# Nanobody variants against a bacterial plasmid stabilization system protein

Target, a bacterial plasmid stabilization system protein: MKVIFLKSFLSDIKKVKDKGLKSRIKKLILEIEAAKSLEEITGVKKMRGYSIAYRIRMGDYRLGLYKETDCVELARFLKRNDIYKVFPK

Starting nanobody (numbered sequentially along the chain): QLQLVETGGGLVKPGGSLRLSCVVSGFTTRGYIMAWVRQAPGKELEWVSSIVLLLDVPQYEDSVKGRFTISTDNAKNTLYLQMSSLKPEDTAVYYCARLNMDDIFADDNHWGQGTQVTVSS

Predicted starting complex, target first:
């Protein structure tokens, strides 16, 4: 699936200093690009009450994204306790 | 001031190779996305390849996937596009760009001046 990086996502990952976590984020993005559907991704759930919003679990972190017809828009990357304050909007 | 200078364009035969370089000078941001964008004669801008600098995640337009490779050398503040198996359809002016988000049409993007690539017999 084609991946699009939203400005909010880029701002979130700018705050990530740990090289190991950056490597895990990269691997997850490559997995999304290789996948034919979001349902192939471990830890994915559709956000209740939203038509196109999903989150993917990564340890204490969550990757918030929107599934469009031909692409996936990466919106947020925050800790579990923080992401649902701002995603989905 | 952020400045982007492309080099490495030229005339090459079909099946040939070129490496484009983009030297970034001025205040370096922790930039979000660096991109290569091309414009063929009489055509609109076409996104070719991007790299998310903080994650080192490359992306490619389907028509160039497997033929082109985007990379960076942070020590030299340089973005590269290695082009191989070049086709006449790759003939264009190639621009280096810095994007704040994944949108080549955003008004806050920064552009180089472009370098001509011509693929012809």
């Amino acid at each position: 699936m084609k991946v699009i990086f939203l400005k909010s996502f880029l701002s979130d990952i700018k705050k990530v200093k740990d090289k190991g976590l950056k490597s895990r984020i990269k691997k997850l993005i490559l997995e999304i690009e290789a996948a034919k559907s979001l349902e192939e991704i471990t830890g994915v759930k559709k956000m209740r009450g939203y038509s196109i919003a999903y989150r993917i679990r990564m340890g204490d972190y969550r990757l918030g994204l929107y599934k469009e017809t031909d692409c996936v828009e990466l919106a947020r990357f925050l800790k579990r306790n923080d992401i649902y304050k701002v995603f989905p909007k | 001031q952020l400045q982007l200078v492309e080099t490495g364009g030229g005339l090459v035969k079909p099946g040939g190779s070129l490496r484009l370089s983009c030297v970034v000078s001025g205040f370096t941001t922790r930039g979000y996305i660096m991109a290569w964008v091309r414009q063929a004669p009489g055509k609109e801008l076409e996104w070719v390849s991007s790299i998310v600098l903080l994650l080192d995640v490359p992306q490619y337009e389907d028509s160039v996937k497997g033929r082109f490779t985007i990379s960076t050398d942070n020590a030299k503040n340089t973005l590269y596009l290695q082009m191989s198996s070049l086709k006449p359809e790759d003939t264009a002016v190639y621009y280096c760009a810095r994007l704040n988000m994944d949108d080549i049409f955003a008004d806050d993007n920064h552009w180089g001046q472009g370098t001509q690539v011509t693929v012809s017999s």

The structures and binding effects described here, however plausible, were computed rather than measured.

## CDR2 and the target's nonpolar side chains

In round 1, Leu55→Phe gave a poorer predicted binder than the starting design, which served as the current lead. Leu55, in the binder's CDR2, had nestled among target Phe9, Ile13, Lys22 and Ile25. The variant could not be placed reliably on the target, so its contacts were unknown. A rigid aromatic ring may have fitted this site less well than the smaller, branched leucine.

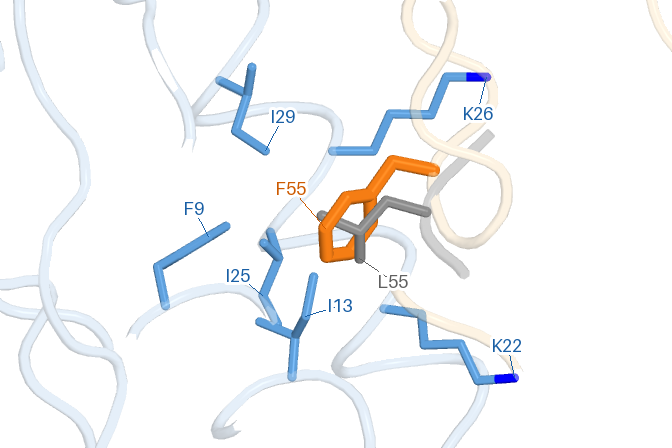
Binder Leu55→Phe near target Phe9, Ile13, Lys22 and Ile25, with the old side chain in gray, the new one in orange and target residues in blue. The close-ups each come from a single predicted structure, whose polar contacts are dashed; the text counts only contacts that most of the models share.

Round 2 tried Gln59→Asn, which was predicted to be deleterious. This CDR2 glutamine had lain against target Phe5 while hydrogen-bonding to the Val3 backbone and to Glu33. Asparagine keeps the amide but is one methylene shorter, so it may have lacked the reach, although no dependable structure emerged to check this.

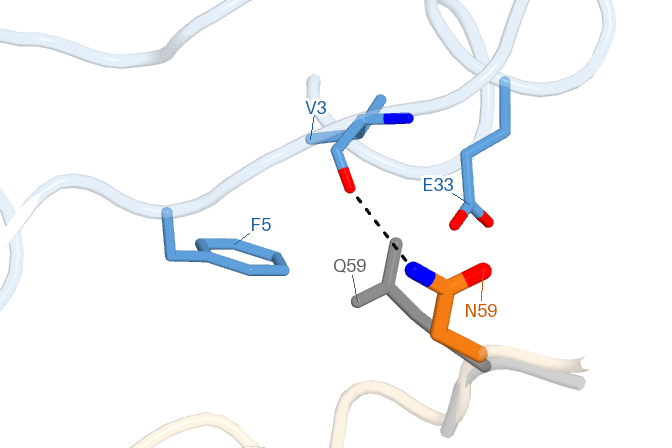
Binder Gln59→Asn beside target Val3, Phe5 and Glu33.

Val52→Trp, in round 3, was predicted to be severely damaging. The small CDR2 valine had rested on target Phe5, and with tryptophan the binding mode became uncertain. The indole was probably too large for the space between the two proteins.

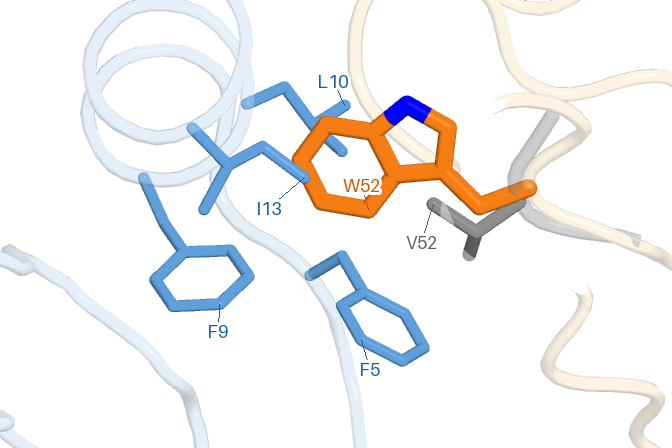
Binder Val52→Trp laid onto the earlier design's pose, with target Phe5, Phe9, Leu10 and Ile13.

The calculation strongly disfavored Gln59→Tyr in round 4. It gave no trustworthy arrangement of the complex, but a stiff phenol would be unlikely to reproduce the glutamine's hydrogen bonds to target Val3 and Glu33, and it may also have crowded Phe5.

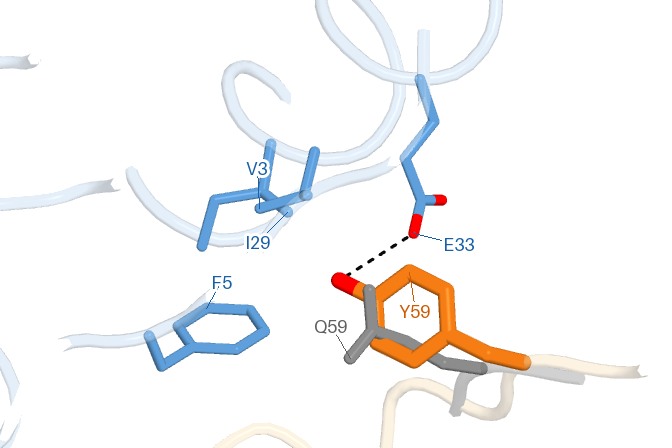
Binder Gln59→Tyr with target Val3, Phe5, Ile29 and Glu33.

In round 5, Leu55→Asp was predicted to destabilize the complex greatly. The aspartate's contacts could not be established. In leucine's place, it would have offered less hydrocarbon to target Phe9, Ile13 and Ile25 and put a charge among them. Stripping water from that carboxylate presumably cost more than nearby target Lys22 could repay.

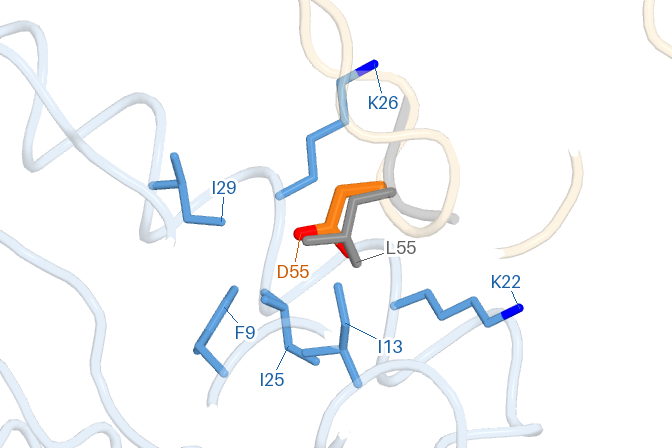
Binder Leu55→Asp superimposed on the earlier design's pose, among target Phe9, Ile13, Lys22 and Ile25.

## The target strand around Phe5

Round 6 moved to CDR3 with Asp102→Ile, a far poorer predicted binder. Asp102 had touched target Phe5 and formed a hydrogen bond to its backbone. An isoleucine side chain cannot make that bond and might have left a polar group on the strand without a partner. The modelled complex was too uncertain to confirm this.

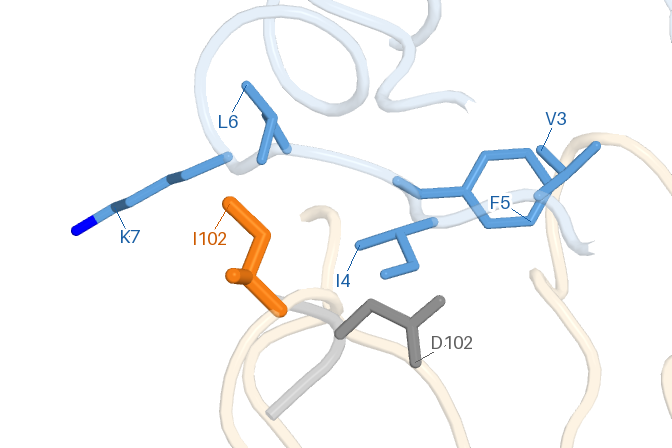
Binder Asp102→Ile laid onto the earlier design's pose, alongside target Val3 through Lys7.

Asp102→Met was predicted to be deleterious in round 7, and it likewise yielded no reliable structure. Methionine's flexibility may explain why it fared less badly than isoleucine, but it too would be a poor hydrogen-bond partner for the backbone of target Phe5.

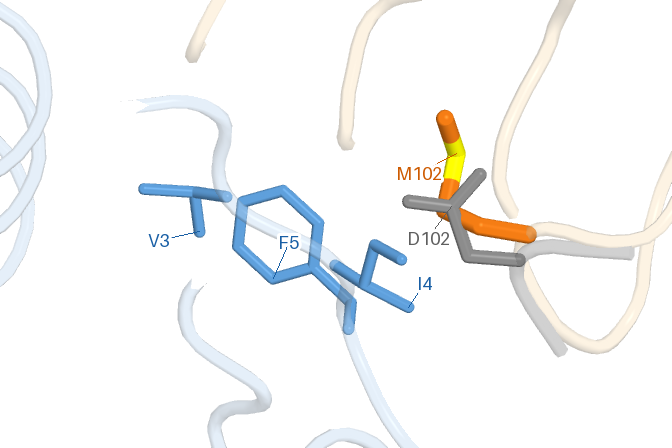
Binder Asp102→Met next to target Val3, Ile4 and Phe5.

In round 8, Gln59→Leu was predicted to be neutral, and it was not carried forward. Leucine lay against target Phe5 and Glu33 but gave up both of the glutamine's hydrogen bonds. Elsewhere, binder Ile33 met target Phe5 and binder Lys65 formed a salt bridge with target Glu33. Against this, binder Tyr32 left target Leu10 and Lys14, and binder Arg30 approached the like charge of target Lys17. Gains and losses may have cancelled, and the two hydrogen bonds appeared replaceable.

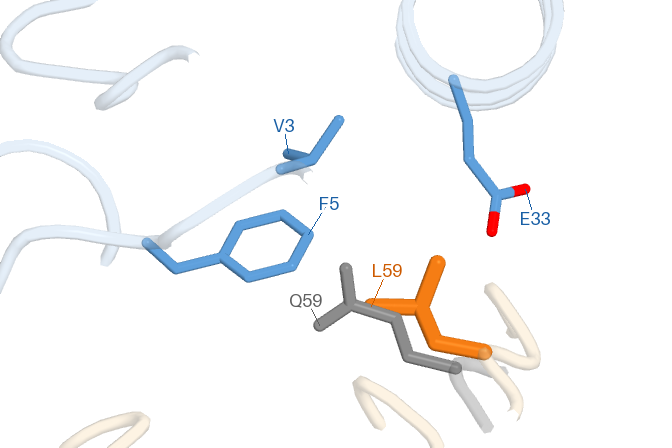
Binder Gln59→Leu with target Val3, Phe5 and Glu33.

## CDR2 around target Lys22 and Lys26

Round 9 introduced Val57→Met, which was predicted to be highly damaging. The CDR2 valine had sat against target Lys26 and Ile29, both in a helix. Where the methionine would settle was unclear. A compact, branched side chain may suit this close approach better than a long, flexible one.

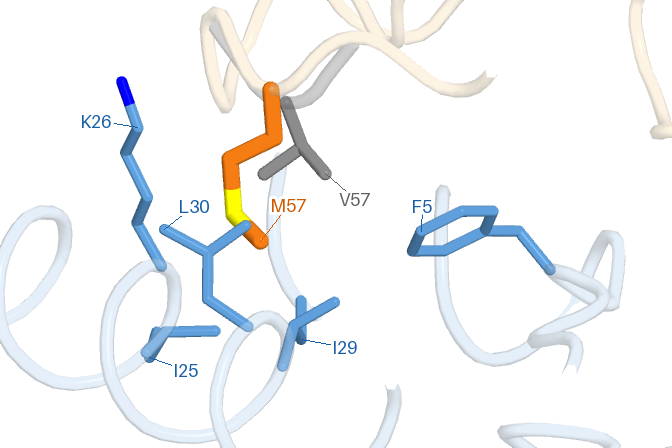
Binder Val57→Met overlaid on the earlier design's pose, with target Phe5, Ile25, Lys26, Ile29 and Leu30.

Asp56→Phe was strongly disfavored by the calculation in round 10. This CDR2 aspartate had held target Lys26 in two ways, through a salt bridge and through a hydrogen bond from its own backbone. The variant had no well-defined placement, but phenylalanine cannot pair with a charge, so loss of the salt bridge was a likely contributor.

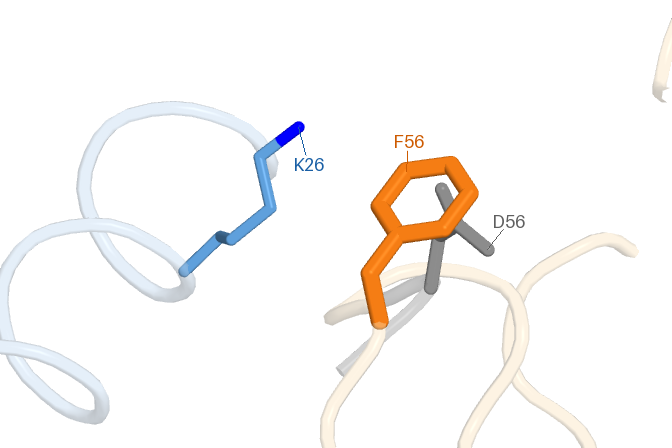
Binder Asp56→Phe beside target Lys26.

In round 11, Leu54→Glu was predicted to be beneficial, and the variant became the current lead. Leu54, in CDR2, had leaned on target Ile13 and Lys14. Glutamate kept the Lys14 contact and added a salt bridge to target Lys22, while binder Gln59 lost its hydrogen bond to target Glu33. Glutamate plausibly suited a site flanked by lysines because its methylenes could lie along one while its carboxylate reached the other.

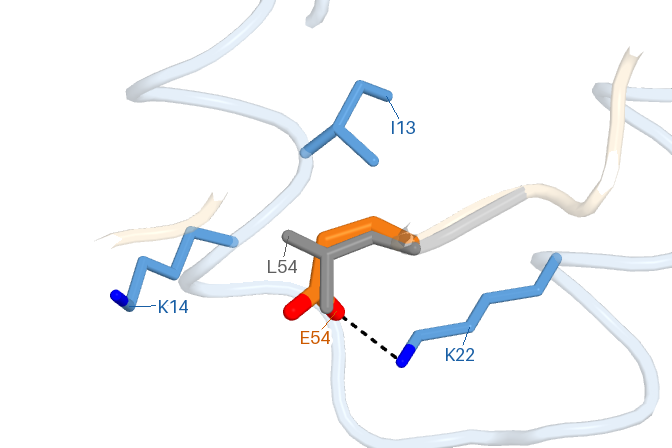
Binder Leu54→Glu with target Ile13, Lys14 and Lys22.

## CDR3 at the strand backbone

Round 12 added Asp102→Ser, which was predicted to stabilize the complex. In the current lead, Asp102 had contacted target Ile4 and Phe5 and hydrogen-bonded to the Phe5 backbone. Serine preserved all of this and gained a backbone-to-backbone hydrogen bond with Phe5. Binder Ile33 also reached target Phe5, binder Met101 reached target Leu6, and binder Gln59 recovered its bond to target Glu33.

The small hydroxyl side chain may have let the loop settle closer to the strand while supplying the polar partner that isoleucine and methionine could not. The current lead now carried Leu54→Glu + Asp102→Ser.

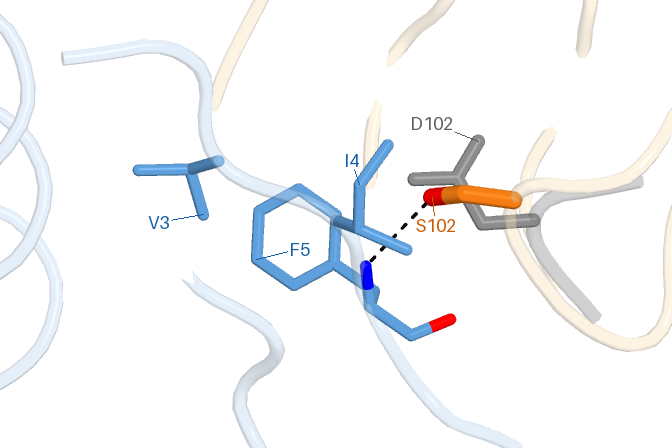
Binder Asp102→Ser alongside target Val3, Ile4 and Phe5.

## CDR2 along the target helices

Leu55→Phe was tried on this new background in round 13 and gave a much poorer predicted binder. The ring retained leucine's contacts with target Ile13, Lys22 and Ile25 but not with Phe9. Neighboring binder Glu54, which touched target Ile13 in the current lead, lost that contact. The shifts suggested an awkward fit, though they were too modest to explain so large a penalty.

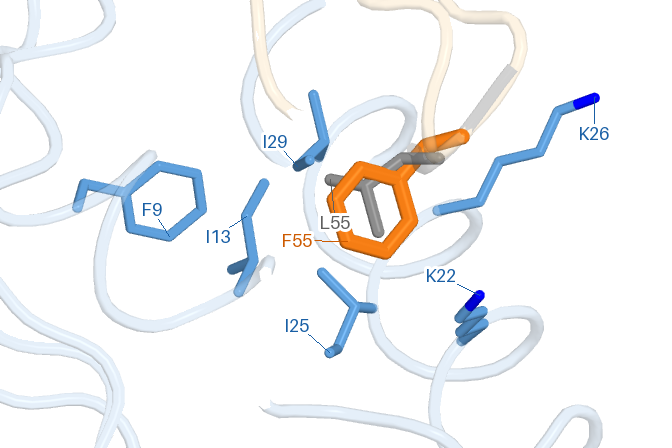
Binder Leu55→Phe among target Phe9, Ile13, Lys22, Ile25, Lys26 and Ile29.

The calculation disfavored Glu54→Val in round 14. Valine touched target Ile13, Lys14 and Lys22, just as glutamate did in the current lead, but it could not form the salt bridge to Lys22. A new hydrogen bond from binder Arg30 to the backbone of target Val16 apparently did not compensate. With both leucine and valine ranking below glutamate, charge seemed to be the useful feature here.

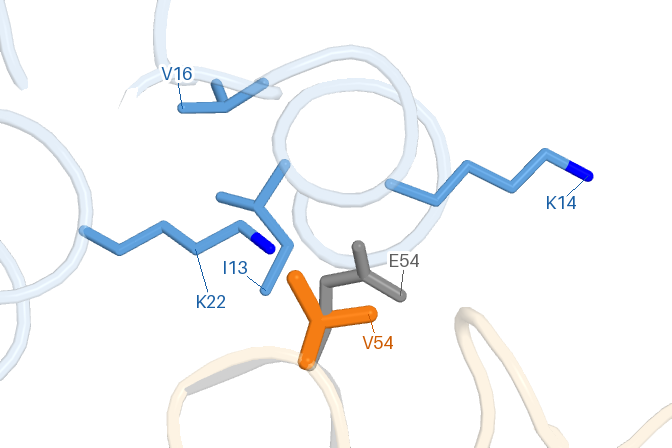
Binder Glu54→Val near target Ile13, Lys14, Val16 and Lys22.

In round 15, Leu55→Gly was predicted to be severely deleterious. No credible binding mode was obtained, but glycine has no side chain to fill the space among target Phe9, Ile13, Lys22 and Ile25, and it may also have loosened the loop. Together with the phenylalanine and aspartate results, this pointed to a site for a medium-sized aliphatic residue.

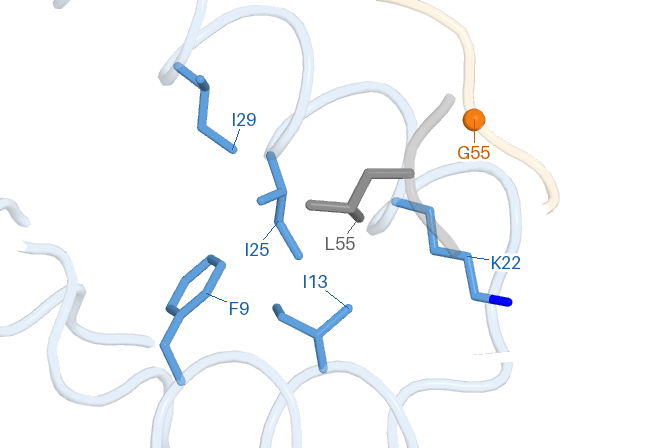
Binder Leu55→Gly placed on the earlier design's pose, with target Phe9, Ile13, Lys22 and Ile25.

Round 16 tested Gln59→Phe, which was predicted to destabilize the complex. The ring contacted target Phe5, Ile29 and Glu33 but made neither of the glutamine's hydrogen bonds. Binder Val57 shifted from target Ile29 to Leu30, binder Leu55 lost target Phe9, and binder Asn100 gained a contact with target Lys7. Since leucine had been tolerated at position 59 without those bonds, aromatic bulk disturbing CDR2 seemed the likelier cause, consistent with the tyrosine result.

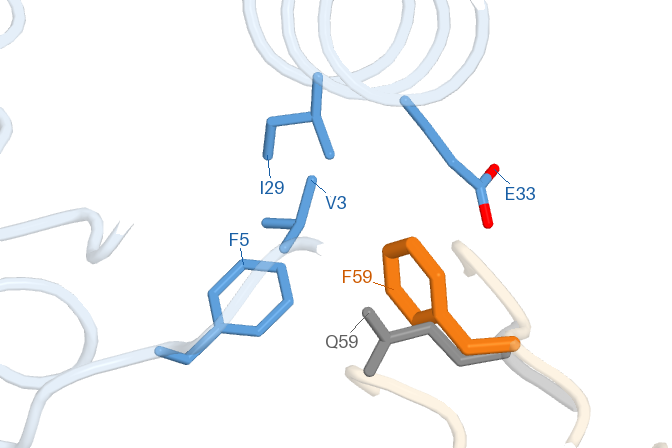
Binder Gln59→Phe beside target Val3, Phe5, Ile29 and Glu33.

## CDR1 and the helix bearing target Lys7 and Lys14

Arg30→Glu, in round 17, was predicted to be advantageous and joined the two edits already in the current lead. The CDR1 arginine had hydrogen-bonded to the backbone of target Lys14, but it sat near the positive charge of target Lys17. Glutamate instead formed a salt bridge with target Lys7.

Nearby, the backbone of binder Thr29 gained a hydrogen bond to target Lys14, and binder Tyr32 settled onto target Leu10 and Ser11. Binder Ile33 lost target Phe5, and binder Glu54 no longer lay against target Ile13 and Lys22, though its salt bridge survived. Exchanging repulsion for attraction, along with the new CDR1 contacts, probably outweighed these losses.

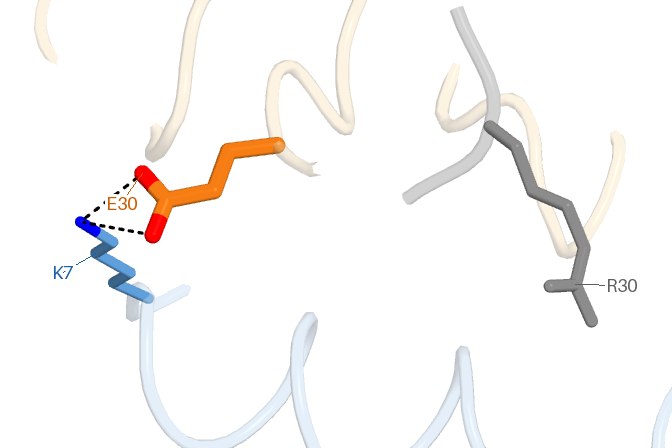
Binder Arg30→Glu with target Lys7, the old binder laid onto the new pose.

In round 18, Tyr32→Ile produced a poorer predicted binder and was not kept. The CDR1 tyrosine had spanned target Leu10, Ser11 and Lys14, whereas isoleucine made no consistent contact with the target. Binder Glu30 lost its salt bridge to target Lys7, and binder Asn100 lost contact with the same lysine. Binder Asp108 paired with Lys7 instead, and binder Glu54 regained target Ile13. The shorter side chain probably could not cover the helix surface as the ring had.

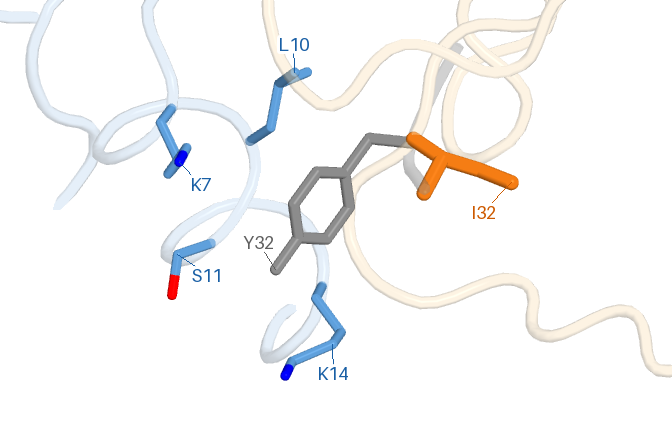
Binder Tyr32→Ile near target Lys7, Leu10, Ser11 and Lys14.

## The whole interface

The best design was the one from round 17, carrying Arg30→Glu + Leu54→Glu + Asp102→Ser. It was a far better predicted binder than the starting nanobody, and its interface was modelled with confidence.

Final sequence: QLQLVETGGGLVKPGGSLRLSCVVSGFTTEGYIMAWVRQAPGKELEWVSSIVLELDVPQYEDSVKGRFTISTDNAKNTLYLQMSSLKPEDTAVYYCARLNMSDIFADDNHWGQGTQVTVSS

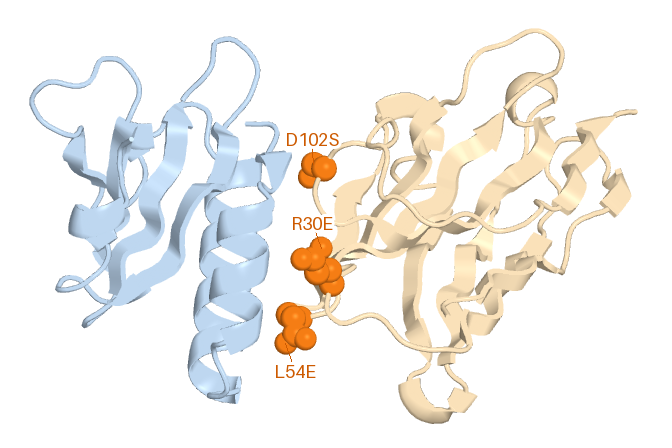
The whole final complex, with the target in pale blue, the binder in pale orange and the side chains from Arg30→Glu + Leu54→Glu + Asp102→Ser as orange spheres.

The predictions favored acidic binder residues facing the target's lysines: Glu30 with Lys7, Glu54 with Lys22 and Asp56 with Lys26. Alongside these, they favored closely fitted nonpolar side chains, with binder Leu55 against target Ile13, Lys22 and Ile25, binder Val52 on target Phe5, and binder Val57 on target Lys26 and Ile29. The broad ring of binder Tyr32 suited the helix surface at target Leu10, Ser11 and Lys14.

At the target strand, the predictions favored a small hydrogen-bonding residue, serine, at binder position 102 to engage the Phe5 backbone. Binder position 59 was served by glutamine, which linked target Val3 and Glu33, although leucine did about as well in the starting design.

The binder features to avoid, according to the calculations, were a positive charge at 30, nonpolar replacements at 54, 56 or 102, and larger side chains at 52, 55 or 57. Aspartate or glycine at 55, isoleucine at 32, and an aromatic ring or a shortened amide at 59 were also predicted to weaken binding.